Side-chain edits at the interface between a minibinder and a DUF3067 protein

The target is a bacterial DUF3067 domain-containing protein, possibly represented here by a single domain. Its sequence is: MPVKLCNDRRLPAPAAPASVLDIANALPEPPLSVDEVMACLRQRWRATYDLQLVVRRRRLYLQVMWAYLEQQSFPMDLEAYRQHLGEVLDVVNRLGLASEVRQWLDSTRDKPRLGKALSLPLEATGPEAETLIKEFLV

The site spans exposed strands, neighbouring loops and helices, and the target's C-terminal end. The starting binder has 68 residues: MERRKVLASVVRGGLEYQVVEGDTGDRTYYNFSIYSDDDDDEGDAALFNLYLSKEQAKKVKKIIEALQ

Computed backbone of the complex, before any changes:
């Protein structure tokens, strides 16, 4: 662990190594799963809306589009949708933003509509987040 | 992990037009989006978003590049 006077204080103080289970239990919330998010979308809005990662001006956003799985014109079947959503959530989880996204999906008052997606900036600071975002962008 | 490549990004008339190729490892997809170009606009949310076939993406990319 680099000892820095850095502004990123998200890492705990150095301590004896803990098991992976101990670390997961100490973290605020579990990672987002595909099933959890699909259930949330259906509960909140009665449709399985498309989620996309969007990059604009070097910033990353999670956006909920107005197209949804149940539409006849939607280009993915269930298996493809689940794979796509899983890849989106993998980025969210690796950025450490699962709790922020979970709260946003549960509490946002807006609904996806034609002509205006819902948008959440995915802000994580520090060189680890920058590395992950660069891996996402080819 | 999904990887995303912006094939074209063109700003014209207060709008940004993007054609994107995404790769999930198992699938490649193409997407056309339009955004407002205004930094002060809280609407970084997509104004338009449509999945495209590979051939449609080639045509749309050419069209938006002609706007430059």
């Amino acid at each position: 662990m680099p000892v820095k006077l850095c502004n990123d204080r998200r890492l705990p103080a150095p301590a004896a190594p803990a098991s992976v289970l101990d670390i997961a239990n100490a973290l605020p919330e579990p990672p987002l799963s595909v099933d959890e998010v699909m259930a949330c979308l259906r509960q909140r809005w009665r449709a399985t809306y498309d989620l996309q990662l969007v990059v604009r001006r070097r910033r990353l956003y999670l956006q909920v589009m107005w197209a949804y799985l149940e539409q006849q014109s939607f280009p993915m079947d269930l298996e493809a949708y689940r794979q796509h959503l899983g890849e989106v959530l993998d980025v969210v989880n690796r950025l450490g933003l699962a709790s922020e996204v979970r709260q946003w999906l549960d509490s946002t008052r807006d609904k996806p509509r034609l002509g205006k997606a819902l948008s959440l900036p995915l802000e994580a600071t520090g060189p680890e987040a920058e590395t992950l975002i660069k891996e996402f962008l080819v | 992990m999904e990887r995303r490549k912006v094939l074209a990004s063109v700003v014209r008339g207060g709008l940004e037009y993007q054609v994107v190729e995404g790769d999930t490892g198992d699938r490649t997809y193409y997407n056309f989006s339009i955004y407002s170009d205004d930094d002060d606009d809280e609407g970084d949310a997509a104004l338009f978003n449509l999945y495209l076939s590979k051939e449609q993406a080639k045509k749309v990319k050419k069209i938006i590049e002609a706007l430059q």

On the target, V54 and M65 offer nonpolar surface beside the polar Q52, Y61 and Q63, while R56 and R57 form a basic patch. The helices contribute H84, E87, V88 and F136. All structures and binding effects described here, however plausible, come from computation rather than measurement. Each mutant is made from the best design so far and compared with it.

1. R3G/D44F alters binder R3, which rests against target V138 from the first strand, and the loop residue D44, which forms a salt bridge with target R56 and hydrogen bonds with Y61 and Q63. If these edits are applied, binding is predicted to fall sharply. No reliable binding pose emerges. Phenylalanine cannot replace the carboxylate's polar bonds, and glycine may loosen the strand, so either edit could be responsible.

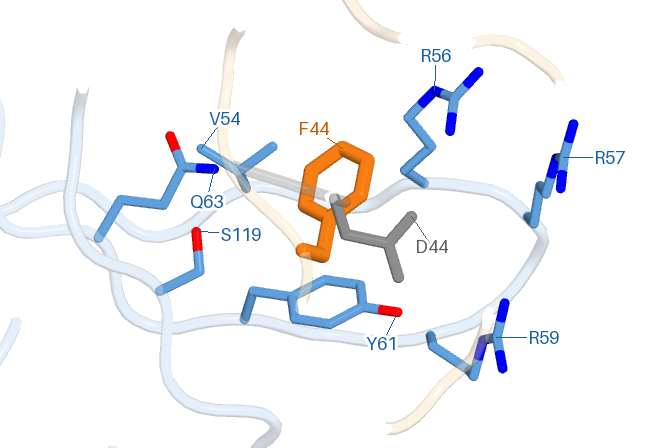
D44F near target R56, R57, Y61 and Q63, with the old side chain in gray, the new one in orange and target residues in blue. The close-ups each come from a single predicted structure, whose polar contacts are dashed; the text goes by what most predictions agree on, which may be fewer bonds.

2. In N31G/A45D, binder N31 of the third strand only grazes target Q52, whereas A45 in the loop lies against target K116 and A117. The prediction points to a large loss of affinity, and the binder's placement becomes uncertain. A carboxylate may fit poorly where a methyl group meets the target, although a strand destabilized by glycine could also contribute.

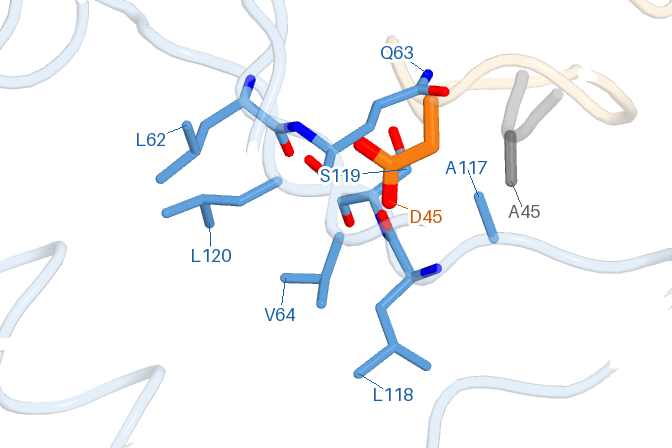
A45D laid onto the earlier design's pose, near target Q63, A117 and S119.

3. Y35M/D37E replaces binder Y35, a third-strand residue covering target V54 and R56, and lengthens loop residue D37, which pairs with target R57. Compared with the best design so far, this mutant gives much looser predicted binding. Its contacts cannot be assigned with confidence. A flexible methionine may substitute poorly for the flat ring, but the two edits are not separated here.

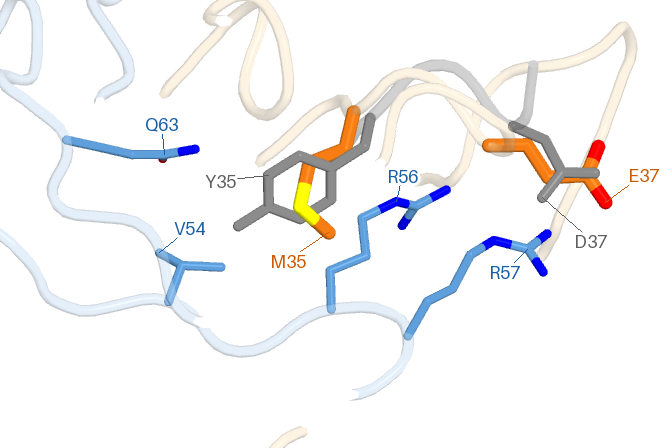
Y35M/D37E with target V54, R56, R57 and Q63.

4. R4W/D39Q changes binder R4, whose first-strand backbone bonds to target F136 and V138, and loop residue D39, which forms a salt bridge with target R57. According to the model, the pair probably impairs recognition of the target. The complex is poorly defined, leaving both the bulk of tryptophan and the lost negative charge as possible causes.

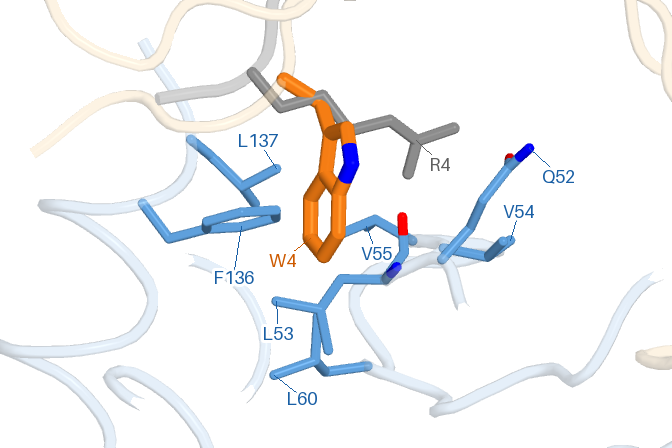
R4W laid onto the earlier design's pose, near target L53, V54 and F136.

5. D44L acts alone on the binder aspartate that engages target R56, Y61 and Q63. This mutant is expected to bind far more loosely than the best design so far, which is still the starting sequence. No dependable pose is found. Leucine branches like aspartate but is nonpolar, which suggests that this part of the target needs a hydrogen-bonding partner.

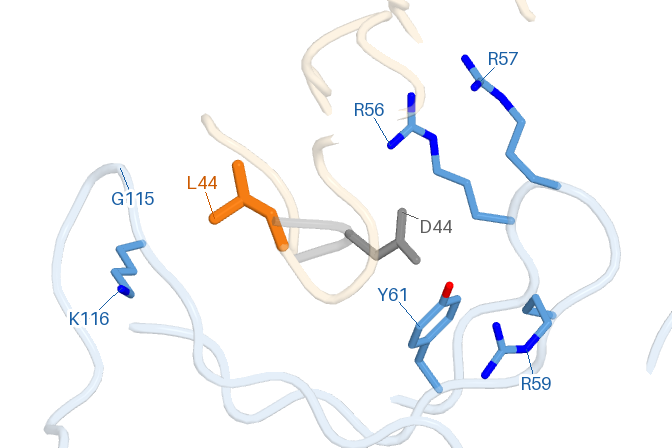
D44L with target R56, R57, R59 and Y61.

6. G43S/D44N gives a side chain to binder G43, a loop residue without a steady contact, and neutralizes D44, the partner of target R56. With these edits applied, predicted binding goes up, and both are carried forward. S43 makes a backbone hydrogen bond to target S119, while N44 bonds to R56, R57 and Y61 and keeps the backbone link to Q63. The amide apparently sustains the polar network and serine may steady the loop, but neither can take sole credit.

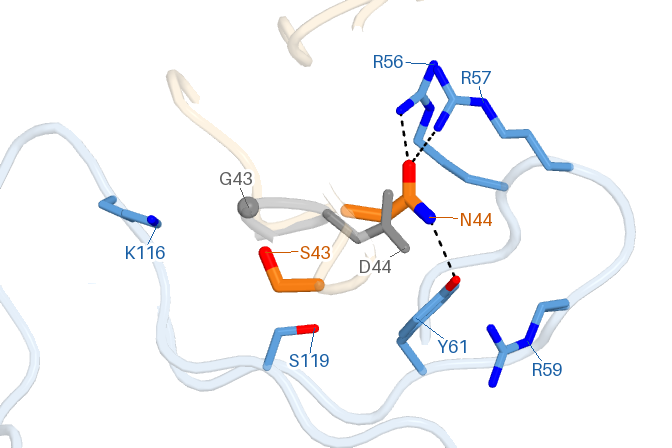
G43S/D44N with target R56, R57, Y61 and S119.

7. Y35L exchanges the binder ring lying over target V54 and R56 for a branched aliphatic group. Against the best design so far, it produces much looser binding in the calculation, with no trustworthy pose. Hydrophobicity alone seems insufficient, perhaps because leucine lacks the reach and flat face that tyrosine presents to an arginine.

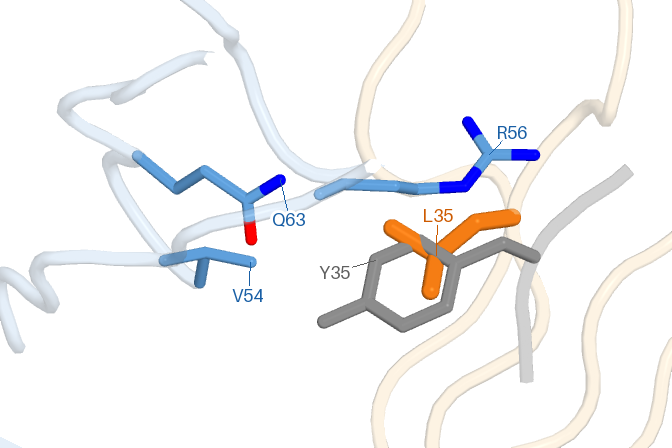
Y35L with target V54, R56 and Q63.

8. Y35D puts an acid in place of the same binder tyrosine, next to target V54 and R56. In the model, this probably impairs recognition severely, and the binder has no settled position. Although aspartate could in principle pair with R56, that attraction apparently does not repay the loss of the ring's packing.

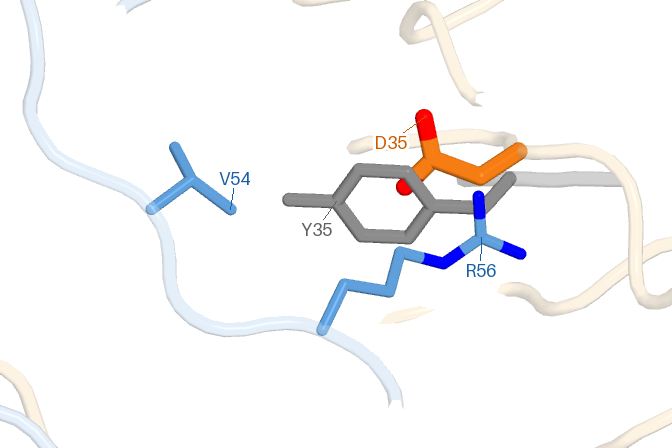
Y35D with target V54 and R56.

9. A46Y/N49L changes two binder residues that touch target M65. A46, in the loop, also makes backbone hydrogen bonds to target Q63 and A117, and N49, in the fourth strand, bonds to Q52. Predicted binding is far looser than for the best design so far, and no clear pose results. Tyrosine may be too large where the backbones approach closely, while leucine gives up the amide's hydrogen bond.

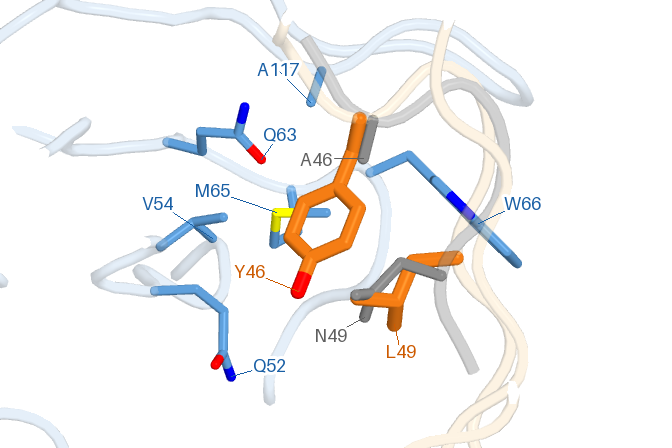
A46Y/N49L with target Q52, Q63, M65 and A117.

10. N44G removes the binder side chain that bonds to target R56, R57 and Y61. If this edit is made, binding is expected to go down. Only the backbone bond to target Q63 survives at this position, and binder A45 loses its contact with A117. The polar side chain thus appears useful in itself, though the added flexibility of glycine may also matter.

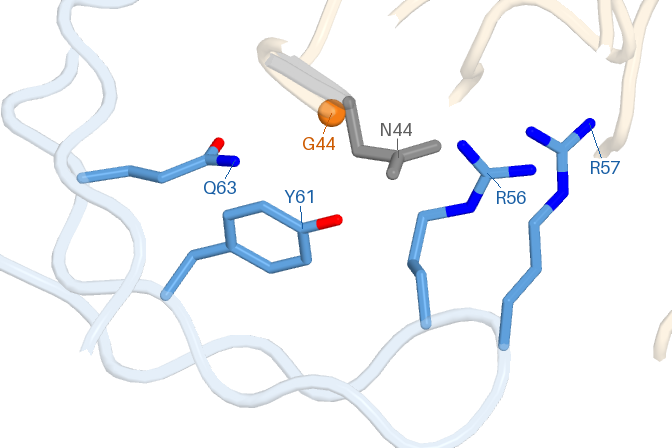
N44G with target R56, R57, Y61 and Q63.

11. E2Y concerns the binder's N-terminal loop, where E2 touches target F136 and makes a backbone hydrogen bond to E87. The prediction points to a large gain in affinity, and the edit is kept. Y2 retains that bond, nestles among target L53, E87, V88 and F136, and hydrogen bonds to the L53 backbone. Binder T24 also gains contact with target H84. The ring probably fills a largely nonpolar recess while removing an acid from the vicinity of E87.

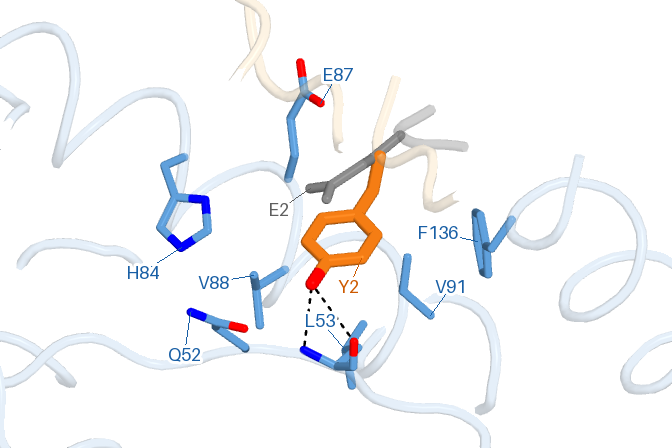
E2Y with target L53, H84, E87, V88 and F136.

12. G22I/D23R lies in the binder's second strand, where G22 has no steady contact and D23 only brushes target E87. Compared with the best design so far, it produces tighter predicted binding, and both edits are retained. I22 now rests on target Q52, while R23 remains marginal. Binder Y2, R4 and Y29 gain contacts with target H84, V54 and P75, respectively, as Y35 leaves V54. Isoleucine may add surface and stiffen the strand, but a contribution from the charge reversal cannot be excluded.

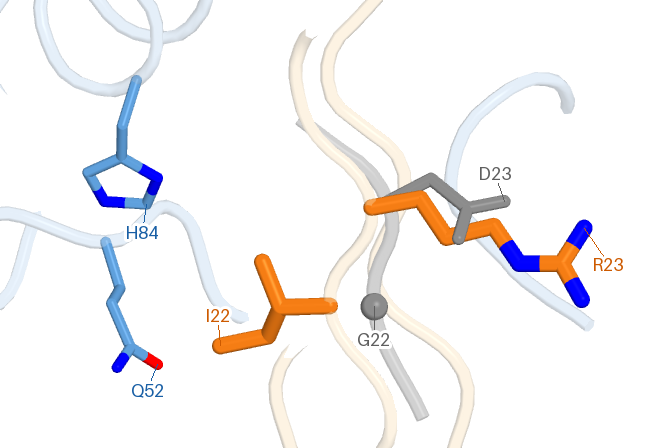
G22I/D23R with target Q52 and H84.

13. R27K/F48V shortens binder R27, which meets target A80 from the third strand, and F48, which scarcely reaches target G115 from the fourth. According to the model, recognition is probably left intact, and the edits are not adopted. K27 has no persistent contact and V48 merely skims target W66, suggesting that both positions are peripheral.

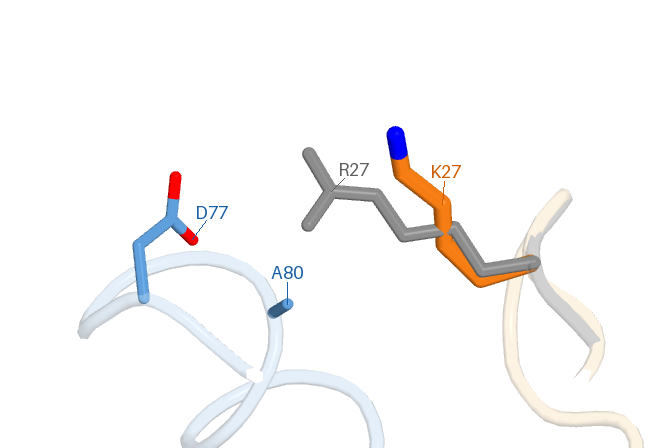
R27K with target D77 and A80.

14. R4Y/T24S changes binder R4, now against target V54, and second-strand T24, which bonds to target H84 and lies against H84 and E87. The mutant is predicted to bind more loosely than the best design so far. Y4 keeps V54 and adds backbone bonds to target F136 and V138, but S24 holds only a hydrogen bond to E87, and binder I22 and N31 lose target Q52. These losses may outweigh the gains, though neither edit is tested alone.

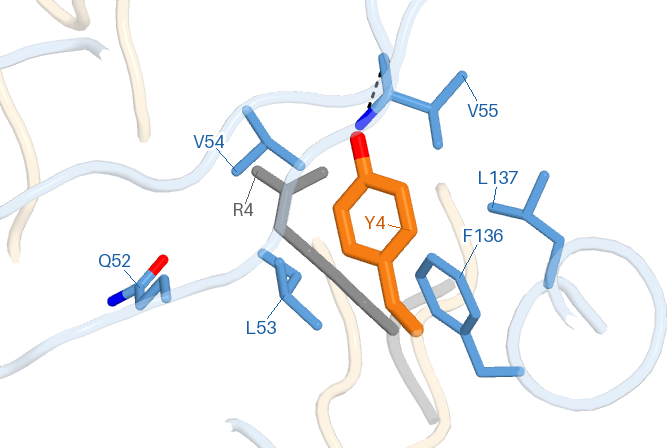
R4Y with target Q52, V54 and F136.

15. I22H/Y35T replaces the binder strand residues lying against target Q52 and R56, respectively. If both edits are applied, computed binding goes down. H22 leaves Q52 and hardly reaches target H84, while T35 still touches R56 and hydrogen bonds to it. Reduced packing at either position could explain the decline. A defined pose survives without the tyrosine, perhaps because threonine suits a strand or because the interface now has more support elsewhere.

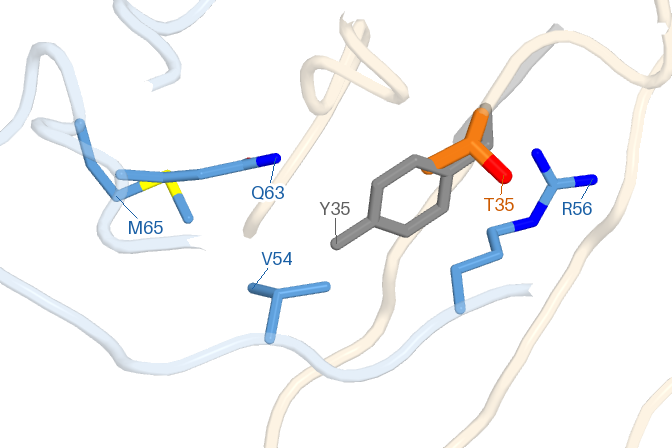
Y35T with target V54, R56, Q63 and M65.

16. M1R/N49V alters binder M1, which touches target E135 and makes a backbone bond to E87, and N49, which rests on target M65. The prediction suggests little change in affinity, so the best design so far stands. R1 forms a salt bridge with E135 but also approaches the positive target R94, and these effects may cancel. V49 preserves the M65 contact, so an amide seems dispensable there.

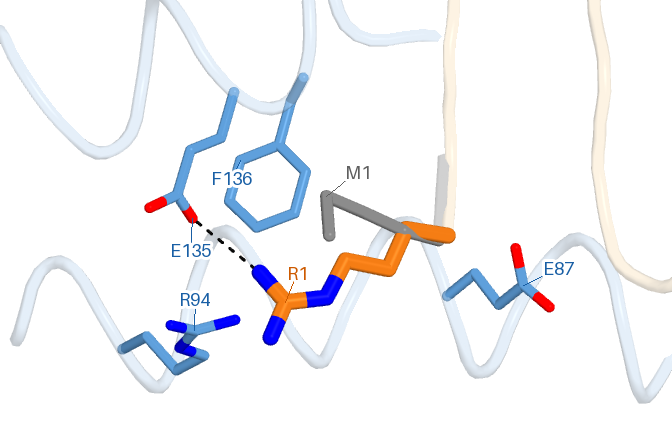
M1R with target E87, R94, E135 and F136.

17. D41E/N44D lengthens binder loop residue D41, at the fringe of target R57, and restores the acid in place of N44, which bonds to target R56, R57 and Y61. Relative to the best design so far, predicted binding is equivalent, and the pair is not retained. E41 stays marginal, while D44 forms salt bridges with both arginines. Either small polar residue seems to serve, which cautions against attributing the gain in mutant 6 to asparagine alone.

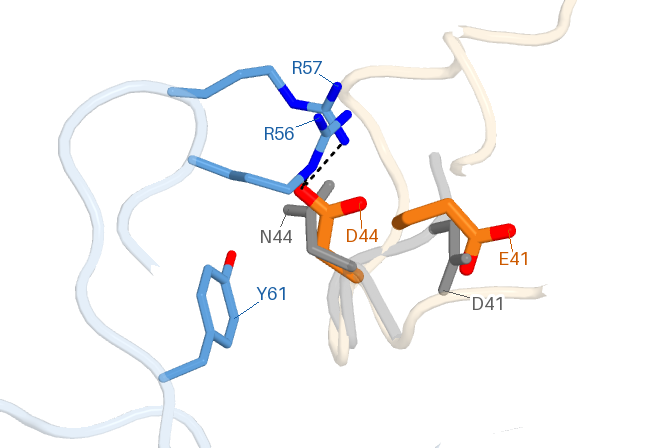
D41E/N44D with target R56, R57 and Y61.

18. D37E/L47I changes binder D37, now only lightly touching target R57, and fourth-strand L47, which leans on target K116. In the model, recognition probably remains about the same, and neither edit is kept. E37 gains a salt bridge with target R56, while I47 largely withdraws from K116, possibly an even exchange. This tolerance of D37E points toward Y35M as the liability in mutant 3, although the backgrounds differ.

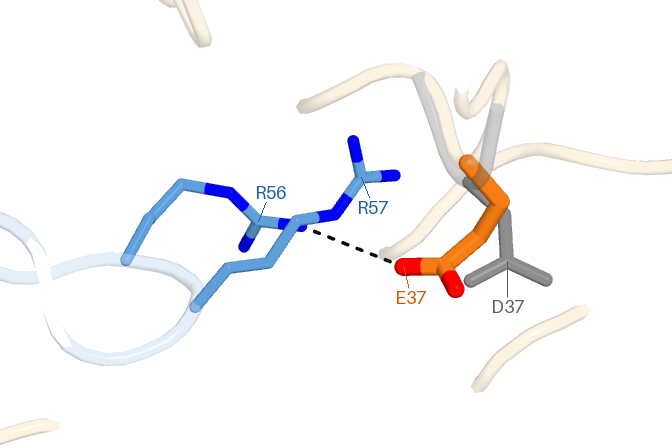
D37E with target R56 and R57.

The best design overall is mutant 12, which carries E2Y/G22I/D23R/G43S/D44N. It has a confidently modelled interface and is predicted to bind far more tightly than the start. Its sequence is: MYRRKVLASVVRGGLEYQVVEIRTGDRTYYNFSIYSDDDDDESNAALFNLYLSKEQAKKVKKIIEALQ

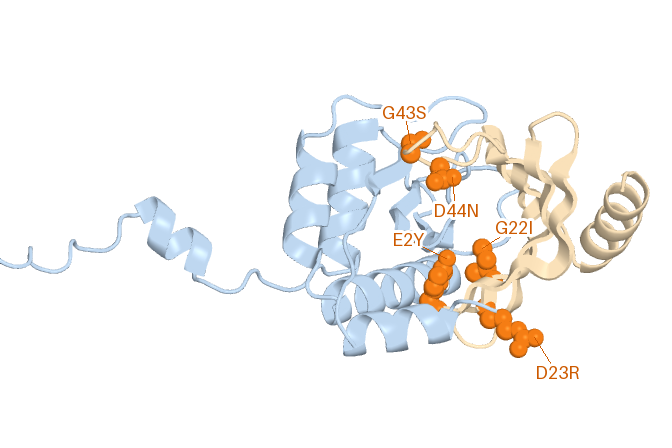
The whole final complex, with the target in pale blue, the binder in pale orange and the side chains that differ from the start as orange spheres.

The predictions favor a binder that holds both the helical and the basic parts of this site. Single edits give the clearest support to three binder positions: tyrosine at 2, set among target L53, V88 and F136; tyrosine at 35, against target R56; and a small hydrogen-bonding side chain at 44, facing target R56, R57 and Y61, where asparagine and aspartate both appear suitable. Paired edits more tentatively favor isoleucine at 22 with arginine at 23, threonine at 24, serine at 43, and alanines at 45 and 46, where the binder loop runs close to target A117.

Binder positions 1, 27, 37, 41, 47, 48 and 49 appear to allow some variation. The predictions disfavor hydrophobic residues or glycine at 44 and every tested replacement of Y35, as well as, less certainly, charge at 45, bulk at 46 and aromatic residues at 4. An added salt bridge or hydrogen bond brings no assured gain in predicted affinity, particularly when packing is lost elsewhere.